Sequence edits to a nanobody directed at a Sphingomonas MmcQ/YjbR family protein

The target was an MmcQ/YjbR family DNA-binding protein from an unclassified Sphingomonas.

Target sequence, possibly a single domain: MVDPMSHAAAAALPETAERLSHGSPGFHIVKGRFFAYFWDNHHADGEIAVLVKTSGTAEQAMLIEADPDCYFKPAYLGPSGWVAMRVNGADTDWDRVEDRIAVSWEMIAPSRLLEIGGR

Starting nanobody, numbered sequentially along the chain: QVQLQESGGGLVQAGGSLRLSCAASGSDAYIRAMGWYRQAPGKQRELLASISFRGYAIYADSVKDRFTISRDNAKNTVYLQINSLKPEDTAVYYCNSNRFDFHEEPKDYWGQGTQVTVSS

Folding the sequences together gives this model.
Amino acid sequence: MVDPMSHAAAAALPETAERLSHGSPGFHIVKGRFFAYFWDNHHADGEIAVLVKTSGTAEQAMLIEADPDCYFKPAYLGPSGWVAMRVNGADTDWDRVEDRIAVSWEMIAPSRLLEIGGR
Amino acid sequence: QVQLQESGGGLVQAGGSLRLSCAASGSDAYIRAMGWYRQAPGKQRELLASISFRGYAIYADSVKDRFTISRDNAKNTVYLQINSLKPEDTAVYYCNSNRFDFHEEPKDYWGQGTQVTVSS
Repeated sequence: MVDPMSHAAAAALPETAERLSHGSPGFHIVKGRFFAYFWDNHHADGEIAVLVKTSGTAEQAMLIEADPDCYFKPAYLGPSGWVAMRVNGADTDWDRVEDRIAVSWEMIAPSRLLEIGGR
Repeated sequence: QVQLQESGGGLVQAGGSLRLSCAASGSDAYIRAMGWYRQAPGKQRELLASISFRGYAIYADSVKDRFTISRDNAKNTVYLQINSLKPEDTAVYYCNSNRFDFHEEPKDYWGQGTQVTVSS
């Protein structure tokens, strides 16, 4: 189950398109790179997660260390510095999820959009 | 090309404070995500804080009560306020920026570093 609010937040970013990637919703810059995925038990791991890019494995590790109940290293994308945010529970901090989606977008967005896009 | 220049390091007594600056310049000077790292002699470089273009910051647990990262996008500058300094904070402090161009491979830019030395 994908939270409609997080899905809408990703879709509202400038020049963003949605496409299914291996059966899960993914968001990418139009004619560009993916910056978020919404995984619902994607690898039979029992997790509902939003995957976002970080600046690399050092930032990924720092996020996980700071809040291991929220952040974990996802399969396949984890070695390249992506981080997963658990959204299973009713106490999910959706503002933080939306912030990380916007941060992920700004990492790959064309420079001309940085003054317009993100949060 | 982006160039990063750190400043604000120096010698300080334990309990003191410094404000480190990282100024970006070059042909595309927008800093996206920025990180502050440090490396003490014989130790691995460690990430201390990261800040997004919009100002969302995260911190390593070891420094979160004492360090504050901030940015001034009009000046293309990121700051690290380092308070309540201890001798074990002695290190070279580096700023880092990842550039993700829409059409190019990501590039990883580092400053030359600024020395912080904390005396007891």

All structures and binding outcomes described here were computed, and none was measured.

1. The first variant paired F53Y in CDR2 with E104D in CDR3 and was predicted to be advantageous. Tyr53 kept the phenylalanine's contacts with target Glu106 and Leu114. Whereas Glu104 had only grazed target Arg33, the shorter Asp104 rested against it and formed a salt bridge with target Lys53. This charge pairing was a plausible source of the gain, although neither edit was tested alone. The variant became the template, the running best on which further edits were made.

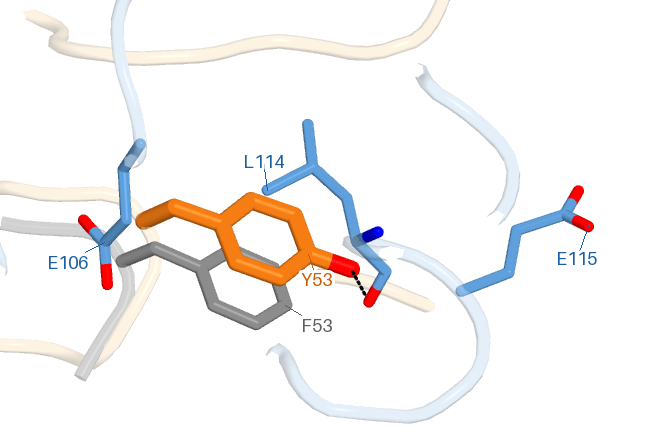
F53Y beside target Glu106, Leu114 and Glu115, with the old side chain gray, the new one orange and target residues blue. In every panel, a dashed line is a polar contact in that particular model; the text follows the consensus of the predictions, so the two can differ.

2. R32Q in CDR1, with N98L, F100Y and D108E in CDR3, was predicted to be severely damaging, and the template was kept. No reliable binding arrangement emerged. In the template, Arg32 had hydrogen-bonded to target Ser111 and the backbone of Glu106 and Ala109. Binder Asn98 had bonded to the backbone of target Ser55, which leucine's side chain cannot do, while binder Phe100 had lain against target Lys53, Met107 and Ile108. No single edit could be blamed.

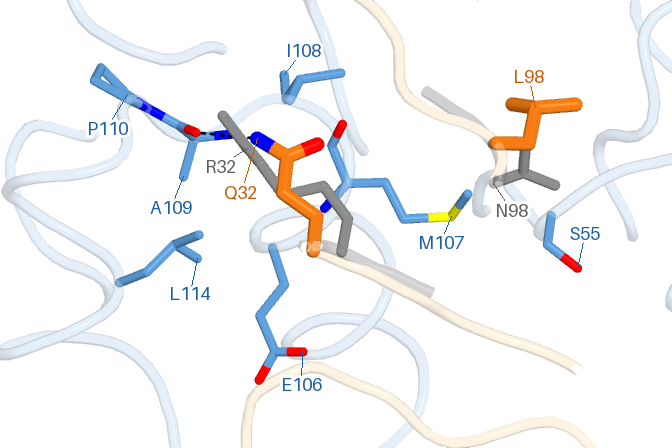
R32Q and N98L among target residues including Ser55, Glu106, Ala109 and Leu114.

3. With Y59R in CDR2, predicted affinity fell, and the edit was dropped. Both tyrosine and arginine made only marginal contact with target Met62, so the contacts did not explain the loss.

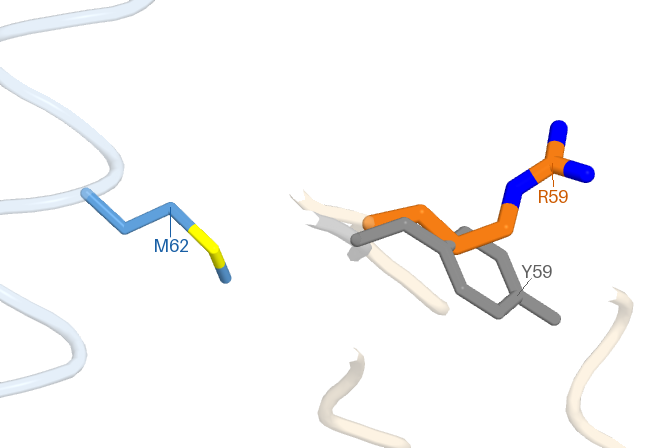
Y59R near target Met62.

4. S52T and R54W in CDR2, combined with N98G and F102Y in CDR3, lowered predicted affinity sharply and were discarded. The binder could not be placed with confidence. Tryptophan could not reproduce the salt bridge from Arg54 to target Glu106, and glycine removed the side chain that had met target Ser55. Either might have mattered, as might the added bulk of Thr52 beside target Val103.

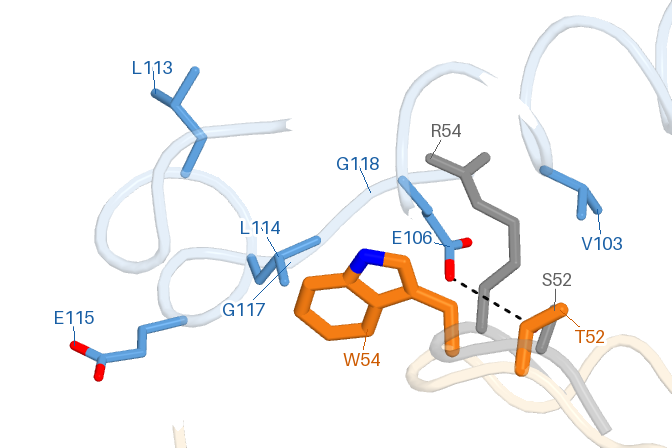
R54W and S52T near target Val103, Glu106 and Leu114.

5. Y30R and R32M in CDR1, I58Y in CDR2 and F100D in CDR3 were together predicted to be highly damaging, so the template stood. The complex was too uncertain to interpret. Binder Tyr30 had hydrogen-bonded to target Glu115, and binder Ile58 had fitted against Glu59, Met62 and Leu63 on a target helix. Tyrosine may have been too large for the latter site, and Asp100 seemed ill-suited to the nonpolar surface of target Met107 and Ile108.

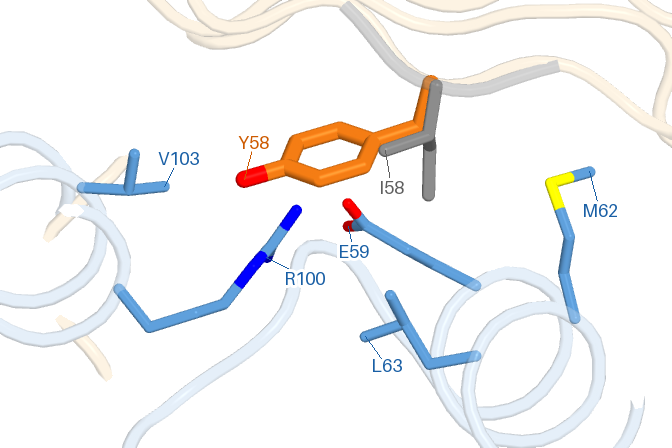
I58Y, laid onto the template's pose, with target Glu59, Met62 and Leu63.

6. Predicted affinity dropped steeply with Y30F in CDR1, S50Y and R54V in CDR2 and F100E in CDR3, and none was retained. No dependable pose was found. The edits removed the hydroxyl facing target Glu115 and the positive charge facing Glu106, enlarged a small residue near target Glu59, and replaced the Phe100 ring with an acid. Their effects could not be separated.

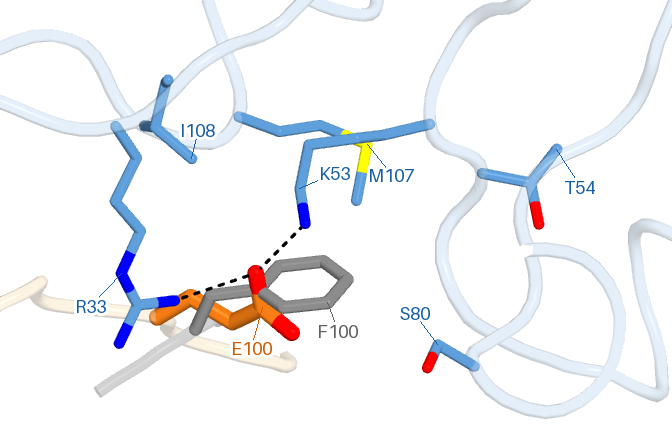
F100E near target Lys53, Met107 and Ile108.

7. The pairing of R32L in CDR1 with Y56S in CDR2 was predicted to be damaging and was set aside. Leu32 lost the arginine's hydrogen bonds to target Glu106, Ala109 and Ser111 and held no stable contact. Ser56 hydrogen-bonded to target Asp99. The binder shifted, and its Tyr53 left target Leu114.

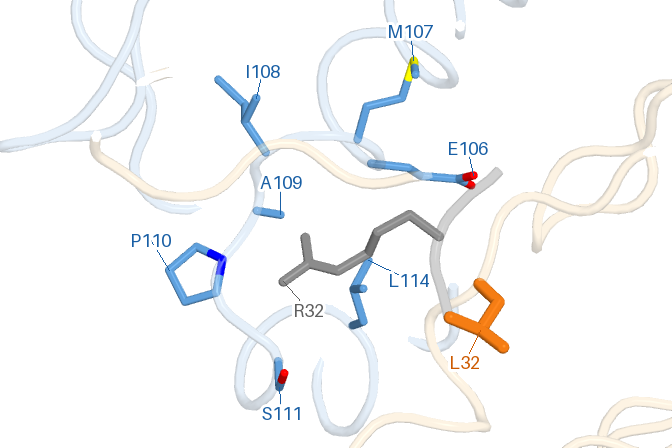
R32L beside target Glu106, Ala109, Ser111 and Leu114.

8. Y56S alone raised predicted affinity and entered the template. The tyrosine had leaned on target Asp99 and Val103, whereas serine hydrogen-bonded to Asp99, and binder Ser50 gained a hydrogen bond to target Glu59. A small polar group apparently suited this acidic helix surface better than a ring. The comparison also implicated R32L in the preceding loss.

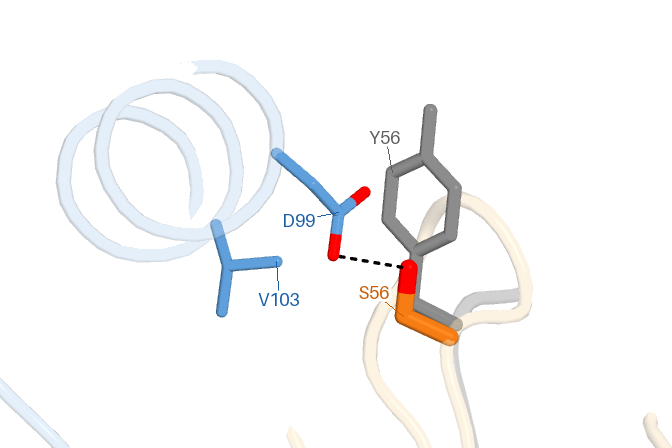
Y56S with target Asp99 and Val103.

9. R99L in CDR3 was predicted to be damaging and was not adopted. Arg99 had only brushed target Met107, and leucine made no lasting contact. So small a change in contacts left the result largely unexplained, although positive charge may have helped near a target helix rich in acids.

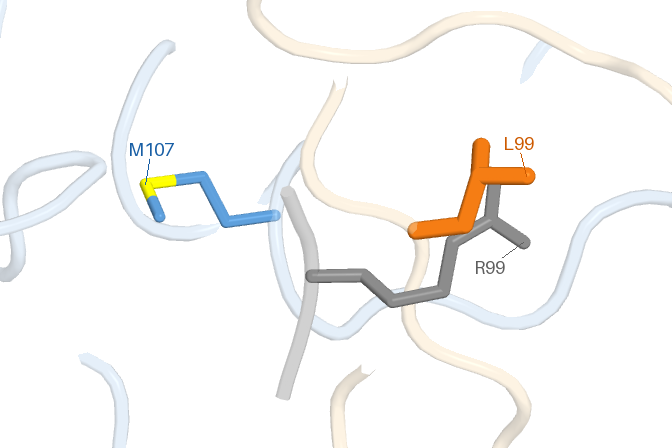
R99L near target Met107.

10. When Y30N and R32K in CDR1 were joined by Y53H in CDR2 and D104E in CDR3, predicted affinity fell greatly, and the template remained. Asn30 bonded to the backbone of target Ser111 but lost Glu115. Lys32 kept the hydrogen bond to target Ala109 but not those to Glu106 and Ser111, and His53 lost a bond to the backbone of target Leu114. Glu104 gave up the salt bridge to target Lys53, again suggesting that aspartate fitted better. Chemically similar replacements thus failed to preserve the polar contacts.

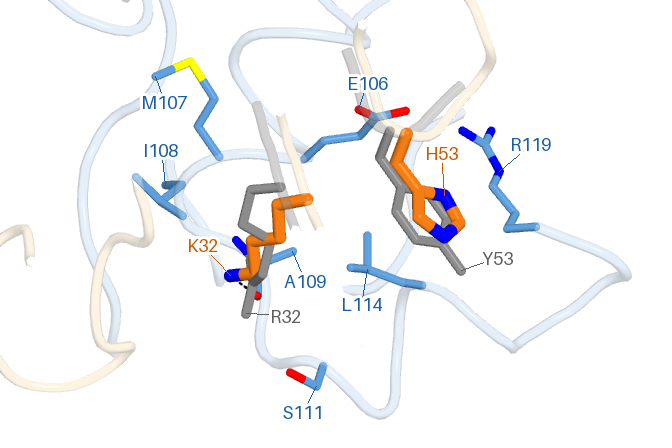
R32K and Y53H near target Glu106, Ala109, Ser111 and Leu114.

11. A33D in CDR1 with F100K in CDR3 was predicted to be strongly damaging and was rejected. Each placed a charge beside a like charge: Asp33 near target Glu59, and Lys100 near target Lys53. The phenylalanine's packing against target Met107 and Ile108 disappeared, as did the salt bridge from binder Asp104 to Lys53. Repulsion and lost nonpolar contact probably both contributed.

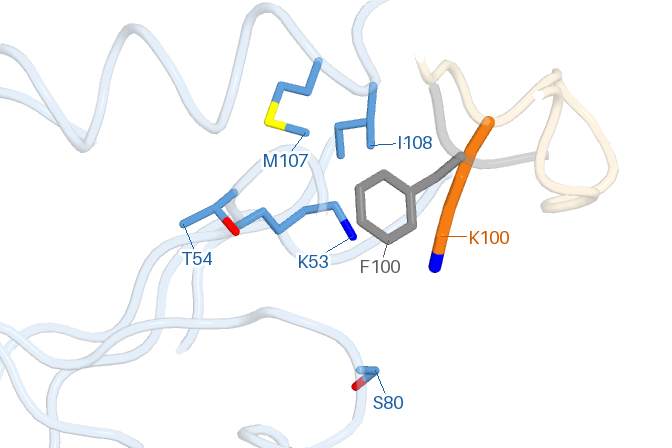
F100K near target Lys53, Met107 and Ile108.

12. R32L in CDR1, Y53S and S56N in CDR2 and F102Y in CDR3 together raised predicted affinity, giving a new template. The binder settled into a shifted pose. Ser53 hydrogen-bonded to target Glu106, Asn56 both bonded to and lay against target Asp99, and binder Ser52 also bonded to Asp99. Leu32 again lost the arginine's hydrogen bonds, but binder Asp28 and Ile31 now covered target Leu114, which Tyr53 had vacated. Tyr102 only skimmed target Arg33. These new contacts may explain why R32L, costly earlier, was accommodated here, though no edit could be credited individually.

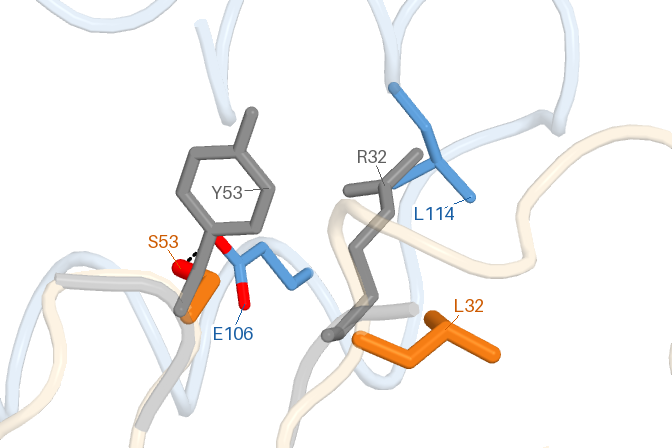
R32L and Y53S with target Glu106 and Leu114, the old binder laid onto the new pose.

13. Y30L in CDR1 was predicted to be tolerated, with no clear gain, and was not carried forward. Tyr30 had rested on target Arg119, whereas leucine met target Leu114 and Glu115. Binder Leu32 also reached Leu114 as Asp28 and Ile31 withdrew, suggesting an even exchange of contacts.

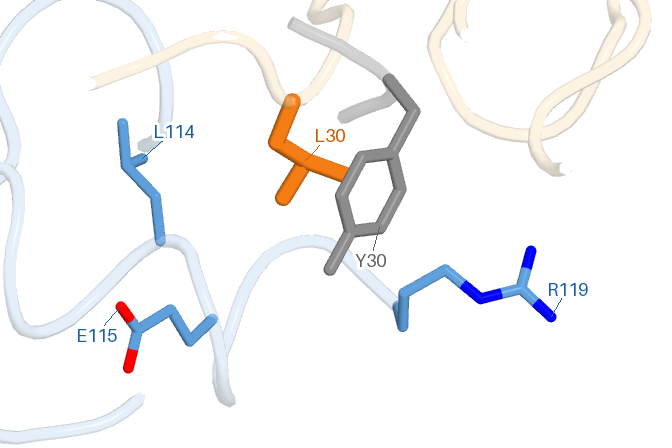
Y30L among target Leu114, Glu115 and Arg119.

14. Under A33N in CDR1 and F100K in CDR3, predicted affinity declined, and the template was retained. Asn33 gained a hydrogen bond to target Glu59 and contact with Val103. Lys100, however, scarcely reached target Met107 and Ile108, losing the ring's packing and a backbone hydrogen bond to Met107. Binder Arg99 also lost its bond to the backbone of target Glu106. The missing ring was the likelier cause, though it was not tested in isolation.

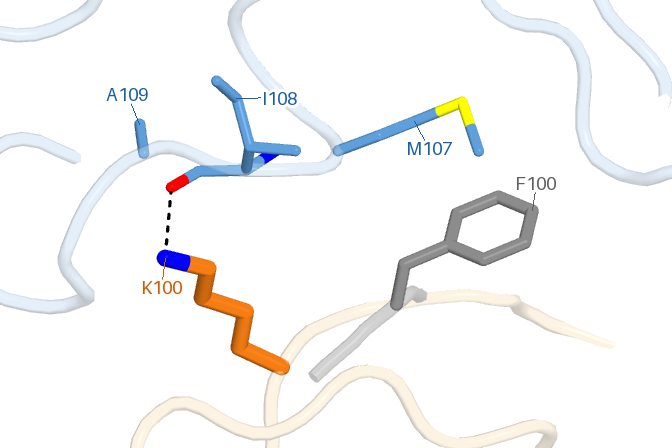
F100K near target Met107, Ile108 and Ala109, the old binder laid onto the new pose.

15. Y102V in CDR3 left predicted affinity essentially unchanged, and Tyr102 stayed. Both residues lay at the fringe of target Arg33, so the aromatic ring appeared dispensable in this pose.

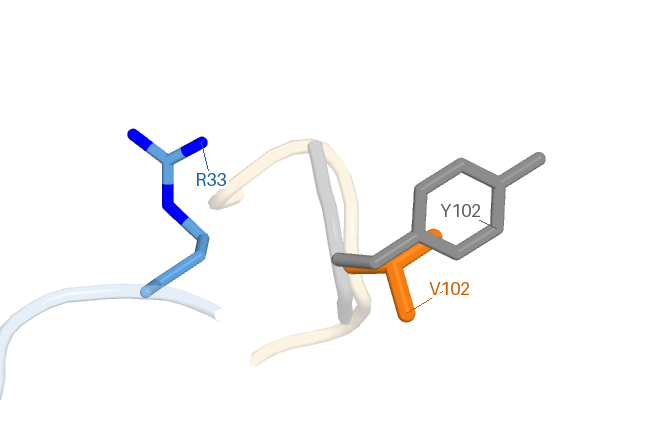
Y102V near target Arg33.

16. N56K in CDR2 was predicted to be tolerated but did not displace the template. Lysine traded the hydrogen bond to target Asp99 for a salt bridge with Asp95 on the same helix, while binder Arg54 lost its packing against Asp99. The gains and losses apparently balanced.

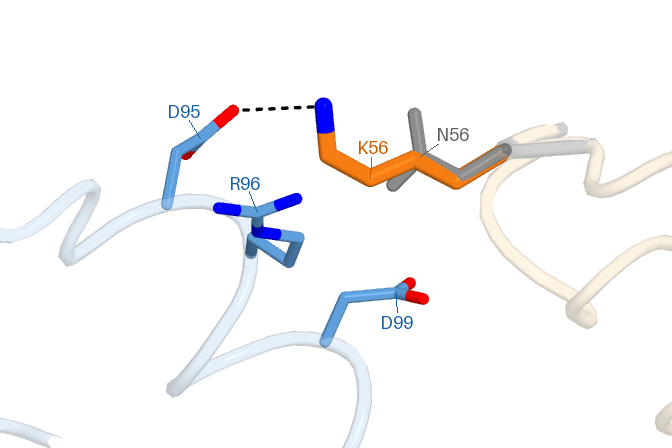
N56K with target Asp95, Arg96 and Asp99.

The best design overall was variant 12, whose predicted affinity was far above that of the start and whose modelled interface was confident. It differed from the start by R32L, F53S, Y56N, F102Y and E104D.

Final sequence: QVQLQESGGGLVQAGGSLRLSCAASGSDAYILAMGWYRQAPGKQRELLASISSRGNAIYADSVKDRFTISRDNAKNTVYLQINSLKPEDTAVYYCNSNRFDYHDEPKDYWGQGTQVTVSS

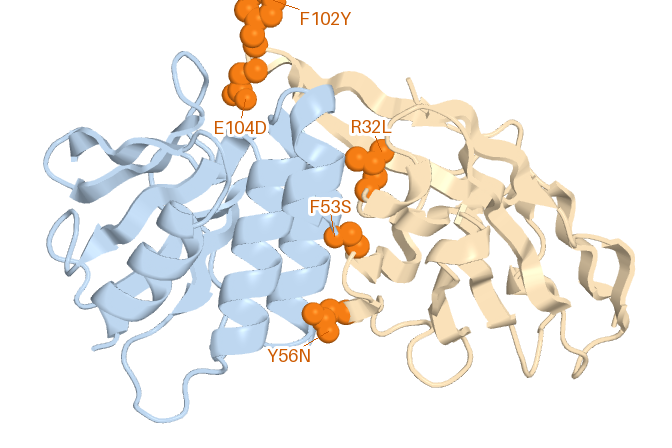
The final complex, with the target pale blue, the binder pale orange and side chains that differ from the start as orange spheres.

The predictions favored a binder that met the target's acidic helix surfaces with polar or basic side chains: Ser52, Arg54 and Asn56 at target Asp99, Ser53 at Glu106, and Ser50 at Glu59. At binder position 56, serine was preferred to tyrosine, and lysine served about as well as asparagine. The target's basic Arg33 and Lys53 were best matched by a short acid, Asp104. Nonpolar patches were covered by nonpolar residues: Phe100 on target Met107 and Ile108, Leu47 and Ile58 around Met62, and Ile31 on Leu114. Binder positions 30 and 102 accepted aliphatic replacements in the final pose.

The predictions argued against replacing binder Tyr59 with arginine, or replacing Arg99 with leucine; in the final pose Arg99 bonded to the backbone of target Glu106 and Ala109. They also disfavored every variant that replaced Phe100, always alongside other edits, notably one that set like charges against target Lys53 and Glu59. Giving up the hydrogen bonds of binder Arg32 was favored only together with other edits, in a shifted pose that supplied new contacts.